Stepwise changes to a nanobody modelled against the toxin ParE1/3/4

The target, toxin ParE1/3/4 from Alphaproteobacteria: MIFRTSPQADDDIAYAYVEGAVRFGVGQAERYQDGLFAAFQILADNPLMARERCELRPPVRLHPYRAHMIVYVEDGPSILIVRVLHGRQDWESALA

The starting nanobody: QVQLQESGGGTVQPGGSLKLSCSAAPEYARLFRLMGWFRQAPGQEREFVAGIMLSDGSTYYADSVKGRFTISRDNAMNAVYLQMNSVKAEDTAVYYCAAPSYSDVGGSRSGAFYWGQGTQVTVSS

Predicted starting complex, target first:
Amino acid sequence: MIFRTSPQADDDIAYAYVEGAVRFGVGQAERYQDGLFAAFQILADNPLMARERCELRPPVRLHPYRAHMIVYVEDGPSILIVRVLHGRQDWESALA
Amino acid sequence: QVQLQESGGGTVQPGGSLKLSCSAAPEYARLFRLMGWFRQAPGQEREFVAGIMLSDGSTYYADSVKGRFTISRDNAMNAVYLQMNSVKAEDTAVYYCAAPSYSDVGGSRSGAFYWGQGTQVTVSS
Repeated sequence: MIFRTSPQADDDIAYAYVEGAVRFGVGQAERYQDGLFAAFQILADNPLMARERCELRPPVRLHPYRAHMIVYVEDGPSILIVRVLHGRQDWESALA
Repeated sequence: QVQLQESGGGTVQPGGSLKLSCSAAPEYARLFRLMGWFRQAPGQEREFVAGIMLSDGSTYYADSVKGRFTISRDNAMNAVYLQMNSVKAEDTAVYYCAAPSYSDVGGSRSGAFYWGQGTQVTVSS
């Protein structure tokens, strides 16, 4: 029902914001970030909605949000957002 | 307590230079992954000016200021600077220092930005 973000996820989120603000303006970057945090809350309320990807090391759950992939794990009654990675090809490499 | 404080605003002639400073209170500085400068002119939407990622020092600039403005940081002072060179009339605005917080310190929402009070920059003959 709650979520936490790792230090690396915090950097990923900040990077996504500034890239959006540079390319599309502050208003769009803010809406994107608001939607991203709303997605985190949905995952916290439904932690098993994405299957666990045991082929990855360590095993994680993946949920797409627009141009990014949310990488999370269960953390007791909550979830931990591990990464927020841009581009589908890049997240398999980043998680290796 | 003020979380972010700007200083250095003022009046400058076209083509001149000005340096803005932003300091973060120590208890809030540890929360920030990004610090940036934004500006708003009368009747305009707030726009991004420059930002710096505090983890690796990467810098970002709006196209309108590239080559003229430089963002830098002083980790020991929890401070970020905006060096404004070759200023133009269109740089006239209130400049805000801002940083997102991703932890719940002081009751702030996750992802919410802390904003400074703003400092006026006026480019005038």

Residues are numbered sequentially along each chain, without an antibody numbering scheme. Every structure and every verdict on binding came from computed predictions, not from measurement.

The site was largely helical, with the target's acidic Asp10 and Asp11 beside a mostly nonpolar stretch from Ile13 to Val22. From the binder's CDR1, Arg33 formed a salt bridge with Asp11, and Leu34 lay against Ala14 and Val18. From CDR2, Met53 touched the target's Asp11 and Ala14, Ser55 hydrogen-bonded to Asp11, and Tyr60 covered Tyr15 and Val18. From CDR3, Tyr102 spanned the target's Asp10, Ile13, Ala14 and Phe37, Phe113 met Tyr17, and both Tyr102 and the Gly111 backbone hydrogen-bonded to Gln33. The framework's Phe38 and Phe48 added nonpolar contacts.

Each step made substitutions in the binder and was compared with the reference, the best design up to then, initially the starting nanobody.

The first step put tyrosine in place of Met53 and histidine in place of Tyr60, and predicted affinity diminished. Tyr53 reached the target's Tyr15 but gave up Asp11 and Ala14, while His60 kept no stable contact. The binder shifted, and its Tyr102 lost the hydrogen bond to the target's Gln33. The smaller, more polar histidine may have covered Val18 poorly. The reference stayed.

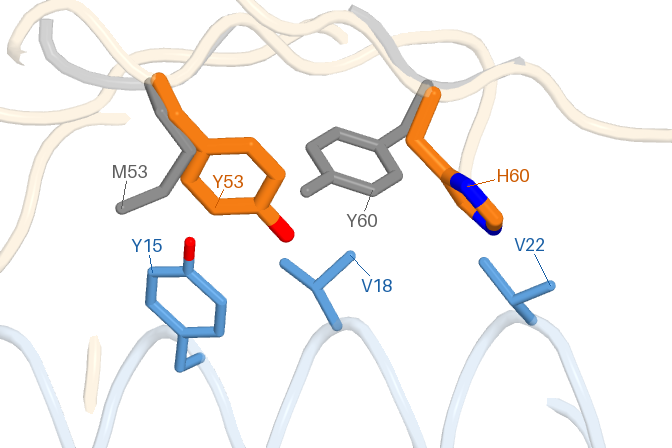
Tyrosine at 53 and histidine at 60 near the target's Tyr15, Val18 and Val22, with the old binder laid onto the new pose, old side chains gray, new ones orange and target residues blue. Dashes in these pictures mark polar contacts in a single prediction; the description keeps to bonds found in a majority of the models.

With phenylalanine in place of both Met53 and Tyr60, the target was predicted to be bound less well. Phe53 added the target's Tyr15 to the methionine's contacts, and Phe60 retained Tyr15 and Val18, so local packing did not explain the decline. Farther away, the binder's Gly111 lost its hydrogen bond to the target's Gln33. Neither substitution was kept.

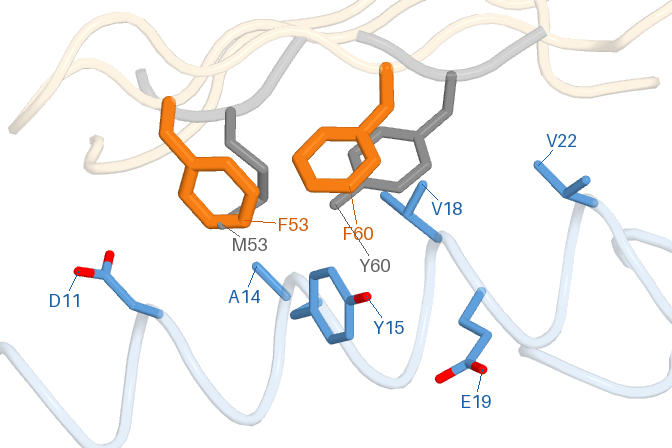
Phenylalanines at 53 and 60 with the target's Asp11, Ala14, Tyr15 and Val18.

Valine in place of Ser55, with leucine in place of Arg109, was expected to improve binding. Val55 traded a hydrogen bond to the target's Asp11 for packing against it. Arg109 had lacked a steady partner, whereas Leu109 reached Phe3 on the target's strand, a natural match for a greasy side chain. The binder's Asp56 also gained a hydrogen bond to the target's Tyr15. The credit could not be divided, and both substitutions entered the reference.

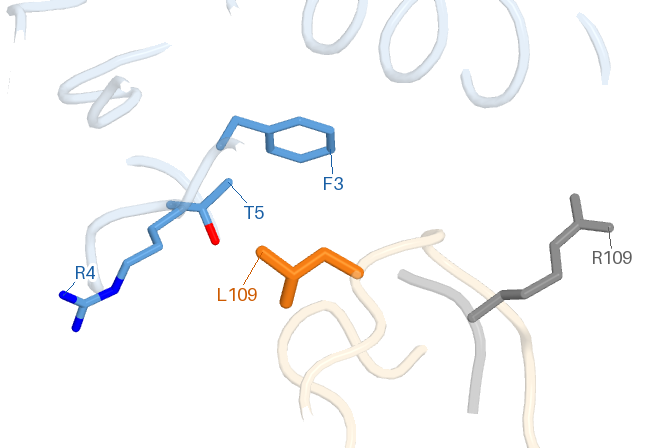
Leucine at 109 with the target's Phe3, Arg4 and Thr5, the old binder laid onto the new pose.

For arginine in place of Val55 and methionine in place of Ser110, the model expected binding to fall sharply. Arg55 made a salt bridge with the target's Asp11, but Met110 found no partner where serine had grazed the target's Phe37, and neighboring Leu109 came off Phe3. An exposed salt bridge competes with water and may have been poor compensation. The pair was dropped.

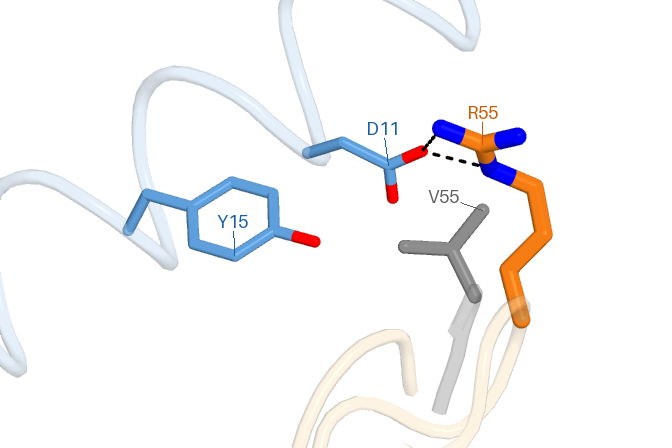
Arginine at 55 with the target's Asp11 and Tyr15.

Valine in place of Gly111, together with leucine in place of Phe113, greatly weakened the predicted interaction. Val111 touched the target's Phe37 but lacked glycine's backbone hydrogen bond to Gln33. Leu113 left the target's Tyr17 and only brushed Glu30, suggesting that it could not stand in for a broad aromatic ring. The reference was unchanged.

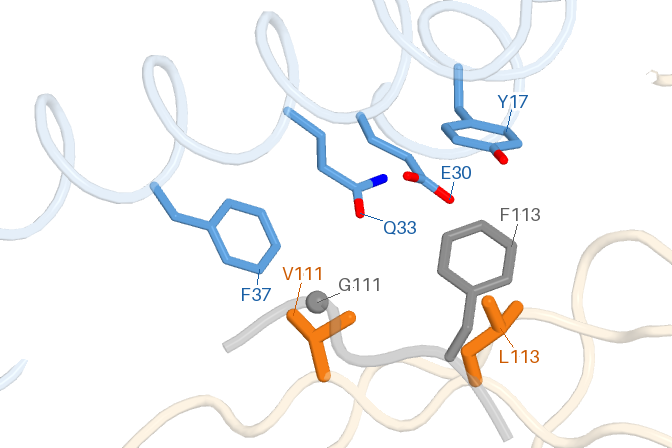
Valine at 111 and leucine at 113 with the target's Tyr17, Glu30, Gln33 and Phe37.

Methionine in place of Tyr60 and histidine in place of Tyr102 left the modelled interface much weaker. Met60 still touched the target's Val18, exchanging Val22 for Tyr15. His102 hydrogen-bonded to the target's Thr5 and Asp10 but abandoned Ile13, Ala14, Phe37 and Gln33. New polar bonds apparently did not repay the uncovering of that largely nonpolar patch, and the design was set aside.

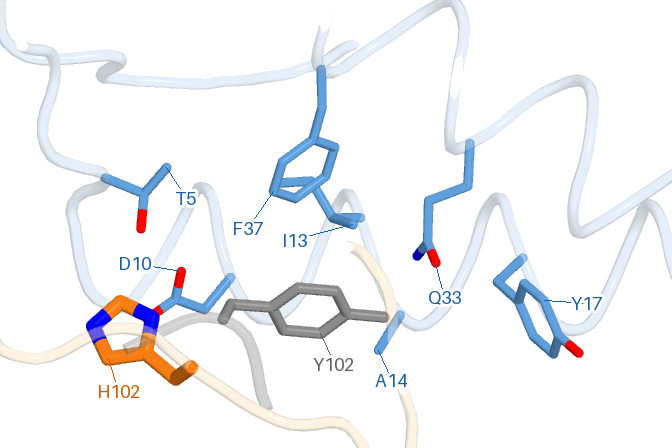
Histidine at 102 with the target's Thr5, Asp10, Ile13 and Phe37.

The next step put phenylalanine in place of Met35, isoleucine in place of Met53 and glutamate in place of Ser110, and predicted affinity dropped steeply. Ile53 kept the target's Ala14 and Tyr15 while exchanging Asp11 for Val18. Position 35 had no lasting target contact before or after, and Glu110 lost serine's faint touch on the target's Phe37. These modest changes did not account for so large a loss. None was adopted here.

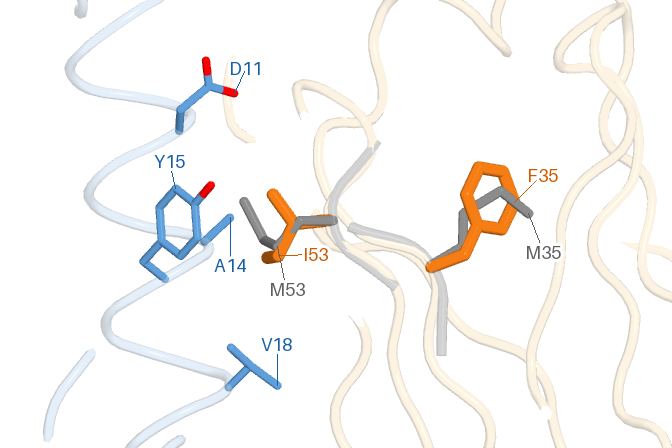
Isoleucine at 53 and phenylalanine at 35, with the target's Asp11, Ala14, Tyr15 and Val18.

Given arginine in place of Leu34 and proline in place of Val55, the target was predicted to be bound far less well. Arg34 left the target's Val18 for salt bridges with Asp10 and Asp11, while the binder's Arg33 lost its packing on Pro7 and Asp10. Pro55 scarcely reached the target's Asp11. The second arginine may have competed with the first at the cost of a nonpolar contact. The reference stood.

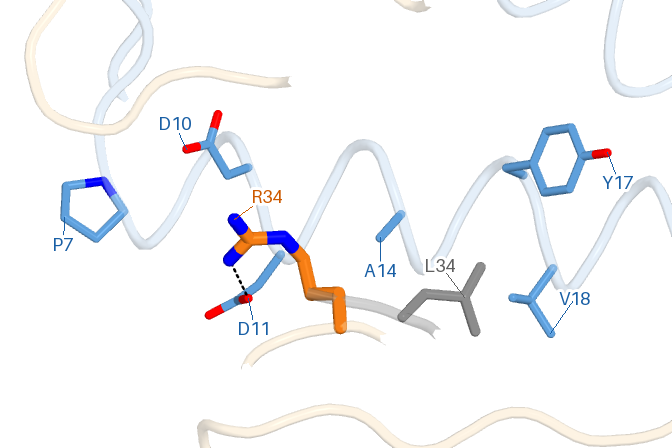
Arginine at 34 with the target's Asp10, Asp11 and Val18.

Lysine in place of Arg33, leucine in place of Tyr60 and proline in place of Ser103 were expected to compromise binding severely. Arg33 had engaged the target's Pro7, Asp10 and Asp11, Tyr60 had covered Val18 and Val22, and Ser103 had skimmed Thr5 and Asp10. The variant could not be placed reliably on the target, so there were no new contacts to interpret, and it was discarded.

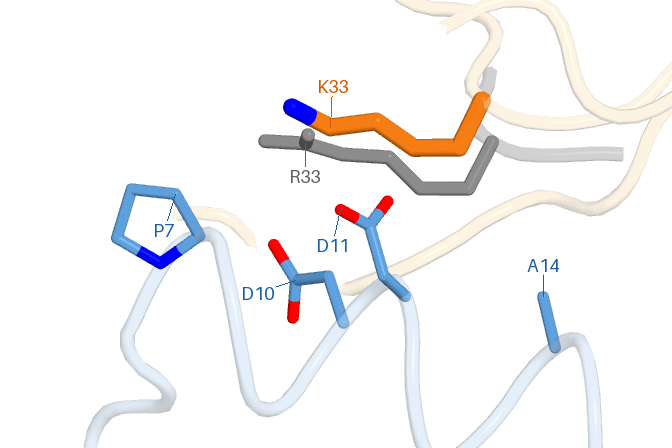
Lysine at 33 with the target's Pro7, Asp10, Asp11 and Ala14.

For tyrosine in place of both Met53 and Ser103, plus phenylalanine in place of Ser110, the model expected a large fall in binding. Tyr53 hydrogen-bonded to the target's Asp11 but left Ala14. Where the serines had made only glancing contact, Tyr103 met the target's Asp10 and Phe110 met Phe3 and Phe37. However, the binder's Val55, Asp56 and Tyr60 each lost a contact, so the added bulk may have unsettled CDR2. All three were rejected.

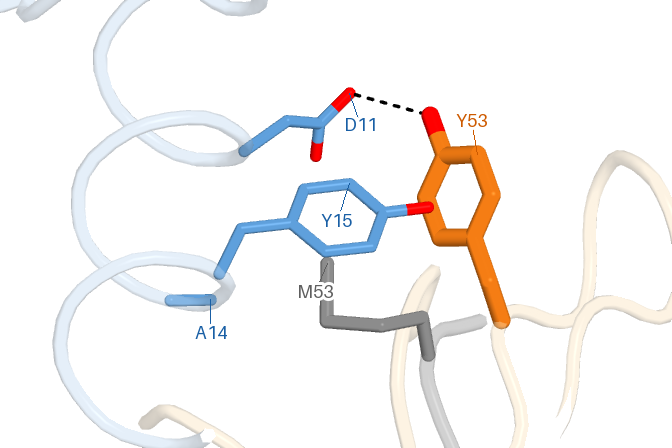
Tyrosine at 53 with the target's Asp11, Ala14 and Tyr15.

Isoleucine in place of Leu34, with methionine in place of Phe113, markedly weakened the predicted interaction. Ile34 held the target's Val18 and added Ala14, but Met113 did not stay on Tyr17. The binder's Tyr60 also lost the target's Val22, and Gly111 its hydrogen bond. As with leucine, the missing ring at 113 was a plausible cause. The reference remained.

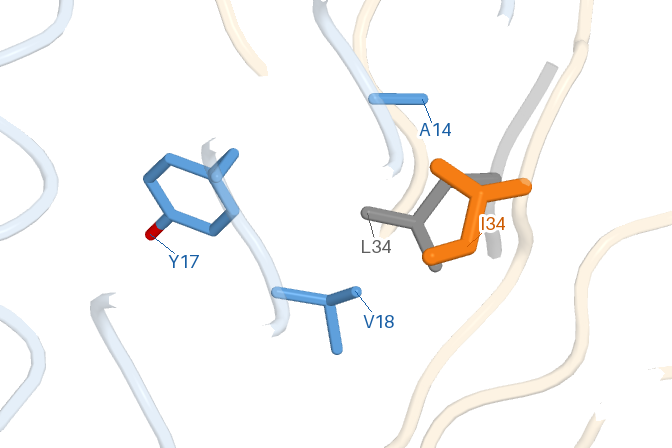
Isoleucine at 34 with the target's Ala14, Tyr17 and Val18.

With lysine in place of Arg33 and glycine in place of Val55, the modelled interface was far weaker. Lys33 preserved the salt bridge to the target's Asp11 but lost Pro7, and Gly55 had no side chain to rest on Asp11. The binder's Leu34 and Tyr60 slipped off the target's Val18 and Val22, respectively. Preserving charge while trimming packing seemed insufficient, and the pair was not retained.

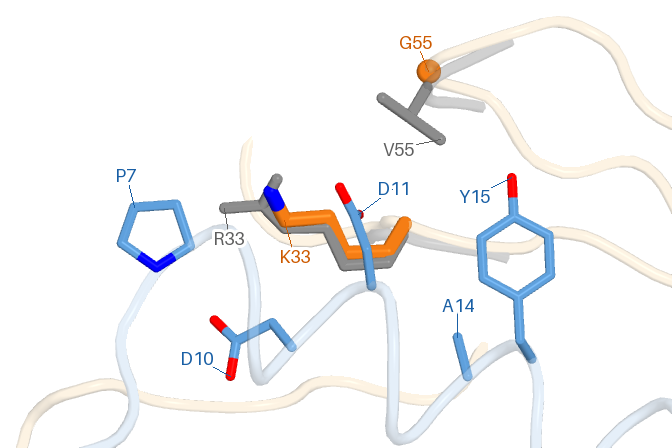
Lysine at 33 and glycine at 55 with the target's Pro7, Asp10 and Asp11.

Another step put tryptophan in place of Asp56 and isoleucine in place of both Ser110 and Phe113, and predicted affinity was greatly diminished. It removed the side chains that had hydrogen-bonded to the target's Tyr15, grazed Phe37 and rested on Tyr17. No trustworthy arrangement of the complex emerged, leaving the cause unresolved and the reference as it was.

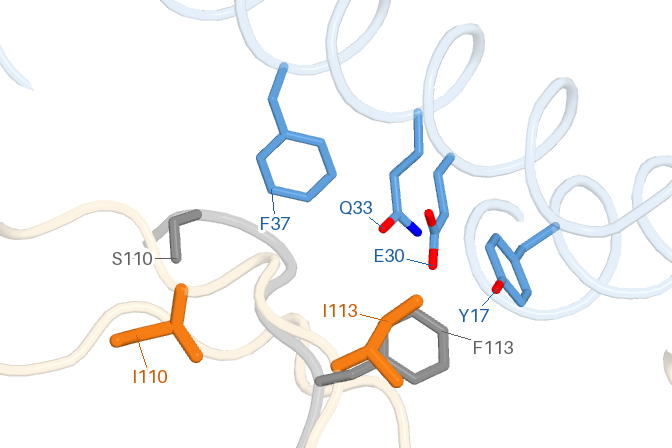
Isoleucines at 113 and 110 with the target's Tyr17, Glu30, Gln33 and Phe37.

With isoleucine in place of Met53, leucine in place of Pro100 and isoleucine in place of Tyr102, the target was predicted to be bound better. Ile53 again exchanged the target's Asp11 for Val18. Ile102 kept the target's Asp10, Ile13 and Phe37 but released Ala14, which Leu100 now covered, where proline had made no steady contact. Both hydrogen bonds to the target's Gln33 disappeared, while the binder's Leu34 gained Tyr17 and Tyr60 gained Glu19.

Aliphatic side chains appeared to fit this helix face well together. Ile53 had already featured in a much poorer design, a reminder that a combined result does not grade its parts. All three joined the reference.

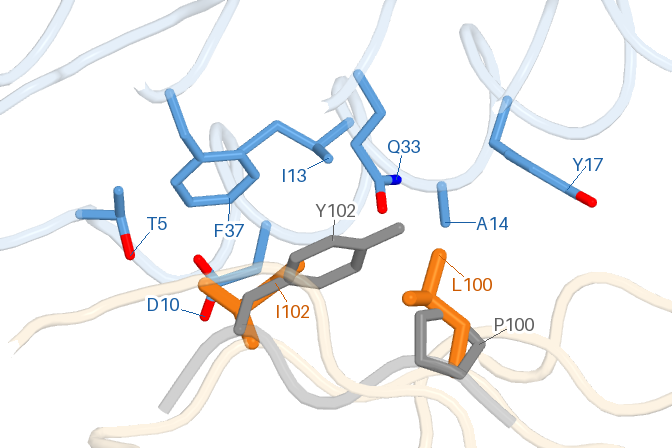
Isoleucine at 102 and leucine at 100 with the target's Asp10, Ile13, Ala14 and Phe37.

Alanine in place of Tyr28, arginine in place of Ser101 and glutamate in place of Ser110 were expected to impair binding. None of the new residues held onto the target, and of the old ones only Ser110 had brushed its Phe37. The contacts offered little explanation, though loop shape could have mattered. The substitutions were dropped.

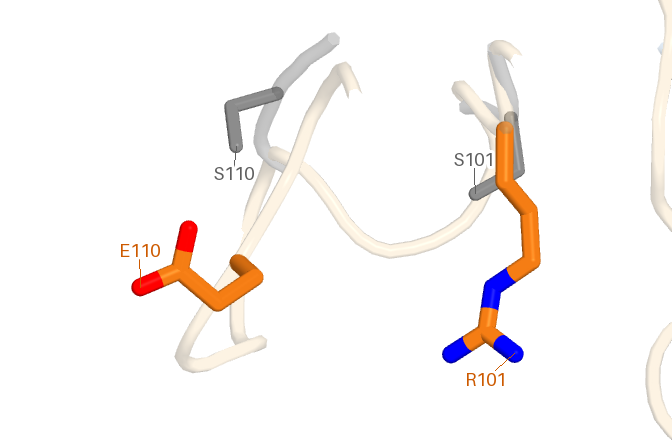
Glutamate at 110 and arginine at 101, the old binder laid onto the new pose, with no target residue close enough to draw.

For phenylalanine in place of Val55 and aspartate in place of Ser58, the model expected binding to fall. Phe55 rested on the target's Asp11 as valine had, and Asp58 turned a marginal contact with Tyr15 into packing and a hydrogen bond. Yet the binder's Ile53 lost the target's Val18, perhaps a more valuable contact than the one gained. The reference was kept.

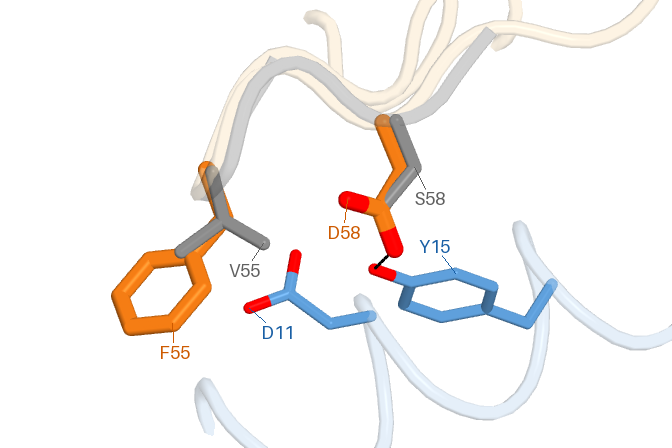
Phenylalanine at 55 and aspartate at 58 with the target's Asp11 and Tyr15.

Proline in place of Thr59, together with isoleucine in place of Ala112, strengthened the predicted interaction. Neither position contacted the target steadily before or after, so direct contacts gave no reason. Proline and isoleucine both restrict the backbone and might have steadied the neighboring Tyr60 and Phe113 of the binder. Both were carried into the reference.

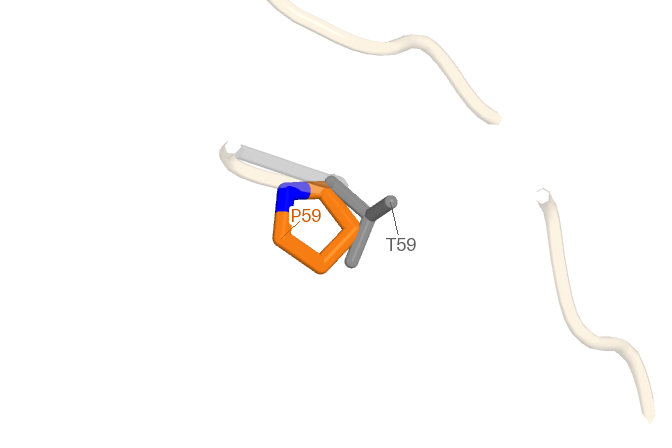
Proline at 59, with no target residue close enough to draw.

Isoleucine in place of Val55, tryptophan in place of Tyr60 and aspartate in place of Phe113 weakened the modelled interface. Ile55 stayed on the target's Asp11. Trp60 covered the target's Tyr15, Val18, Glu19 and Val22 but lacked the hydrogen bond that tyrosine by now made to Glu19, and Asp113 left Tyr17. CDR3 gained three hydrogen bonds elsewhere, but these apparently did not offset the losses, which included Ile53 on the target's Val18 and Leu109 on Arg4 and Thr5. The reference held.

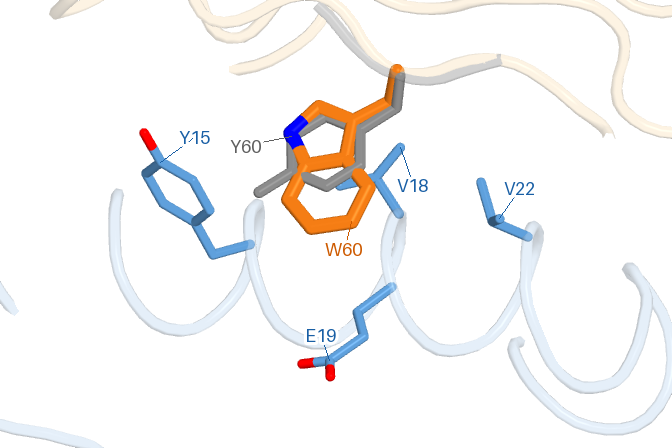
Tryptophan at 60 with the target's Tyr15, Val18, Glu19 and Val22.

With leucine in place of Ile102 and glutamate in place of Ser110, predicted affinity diminished greatly. Leu102 touched the same target residues, Asp10, Ile13 and Phe37, and Glu110 grazed Phe37 as serine had. Only the binder's Leu109 lost a contact, with the target's Arg4, which hardly explained the size of the drop. Glutamate at 110 had now appeared in three poorer designs, though never alone. The pair was rejected.

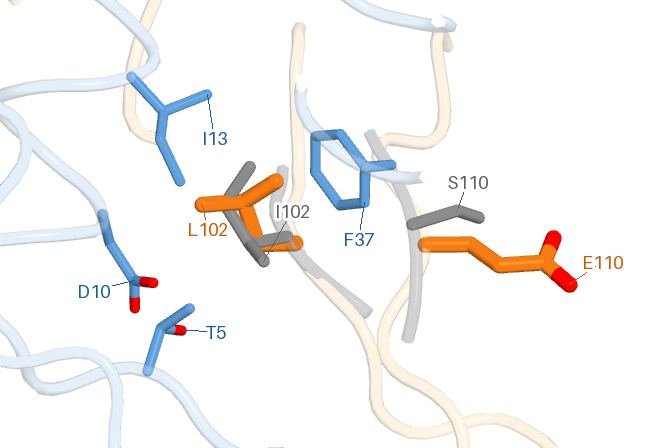
Leucine at 102 and glutamate at 110 with the target's Thr5, Asp10, Ile13 and Phe37.

The best design overall carried Ile53, Val55, Pro59, Leu100, Ile102, Leu109 and Ile112. It was predicted to bind far better than the starting nanobody, with a confidently modelled interface.

Its sequence: QVQLQESGGGTVQPGGSLKLSCSAAPEYARLFRLMGWFRQAPGQEREFVAGIILVDGSPYYADSVKGRFTISRDNAMNAVYLQMNSVKAEDTAVYYCAALSISDVGGSLSGIFYWGQGTQVTVSS

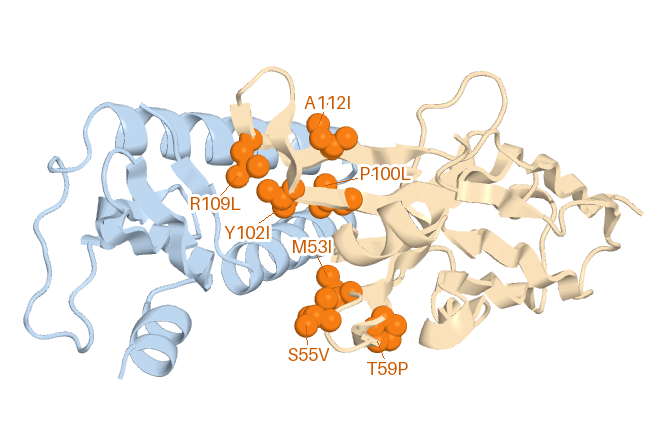
The final complex, with the target pale blue, the binder pale orange and side chains that differ from the start as orange spheres.

For this target, the predictions favored broad nonpolar coverage with a few polar anchors. Aliphatic side chains at binder positions 34, 53, 100 and 102 covered the helix from Ile13 to Val18 and the nearby Phe37, while leucine at 109 extended the interface to the target's Phe3, Arg4 and Thr5. Aromatic side chains carried much of the rest, with Phe113 and Phe38 on the target's Tyr17, Phe48 on Val18, Ala21 and Val22, and Tyr60 spanning Tyr15 to Val22 and hydrogen-bonding to Glu19. Arginine at 33 paired with the target's Asp10 and Asp11, aspartate at 56 bonded to Tyr15, and a compact valine at 55 rested on Asp11. Proline at 59 and isoleucine at 112 were favored as a pair without direct contact.

The predictions disfavored designs that replaced Arg33, Tyr60 or Phe113, enlarged Ser110, put an aromatic ring at 53 or histidine at 102, or added arginines aimed at the target's acidic pair. Because substitutions always came in groups, these were trends and not verdicts on single residues. Across the steps, extra hydrogen bonds and salt bridges did not improve predicted binding when they came at the expense of established packing.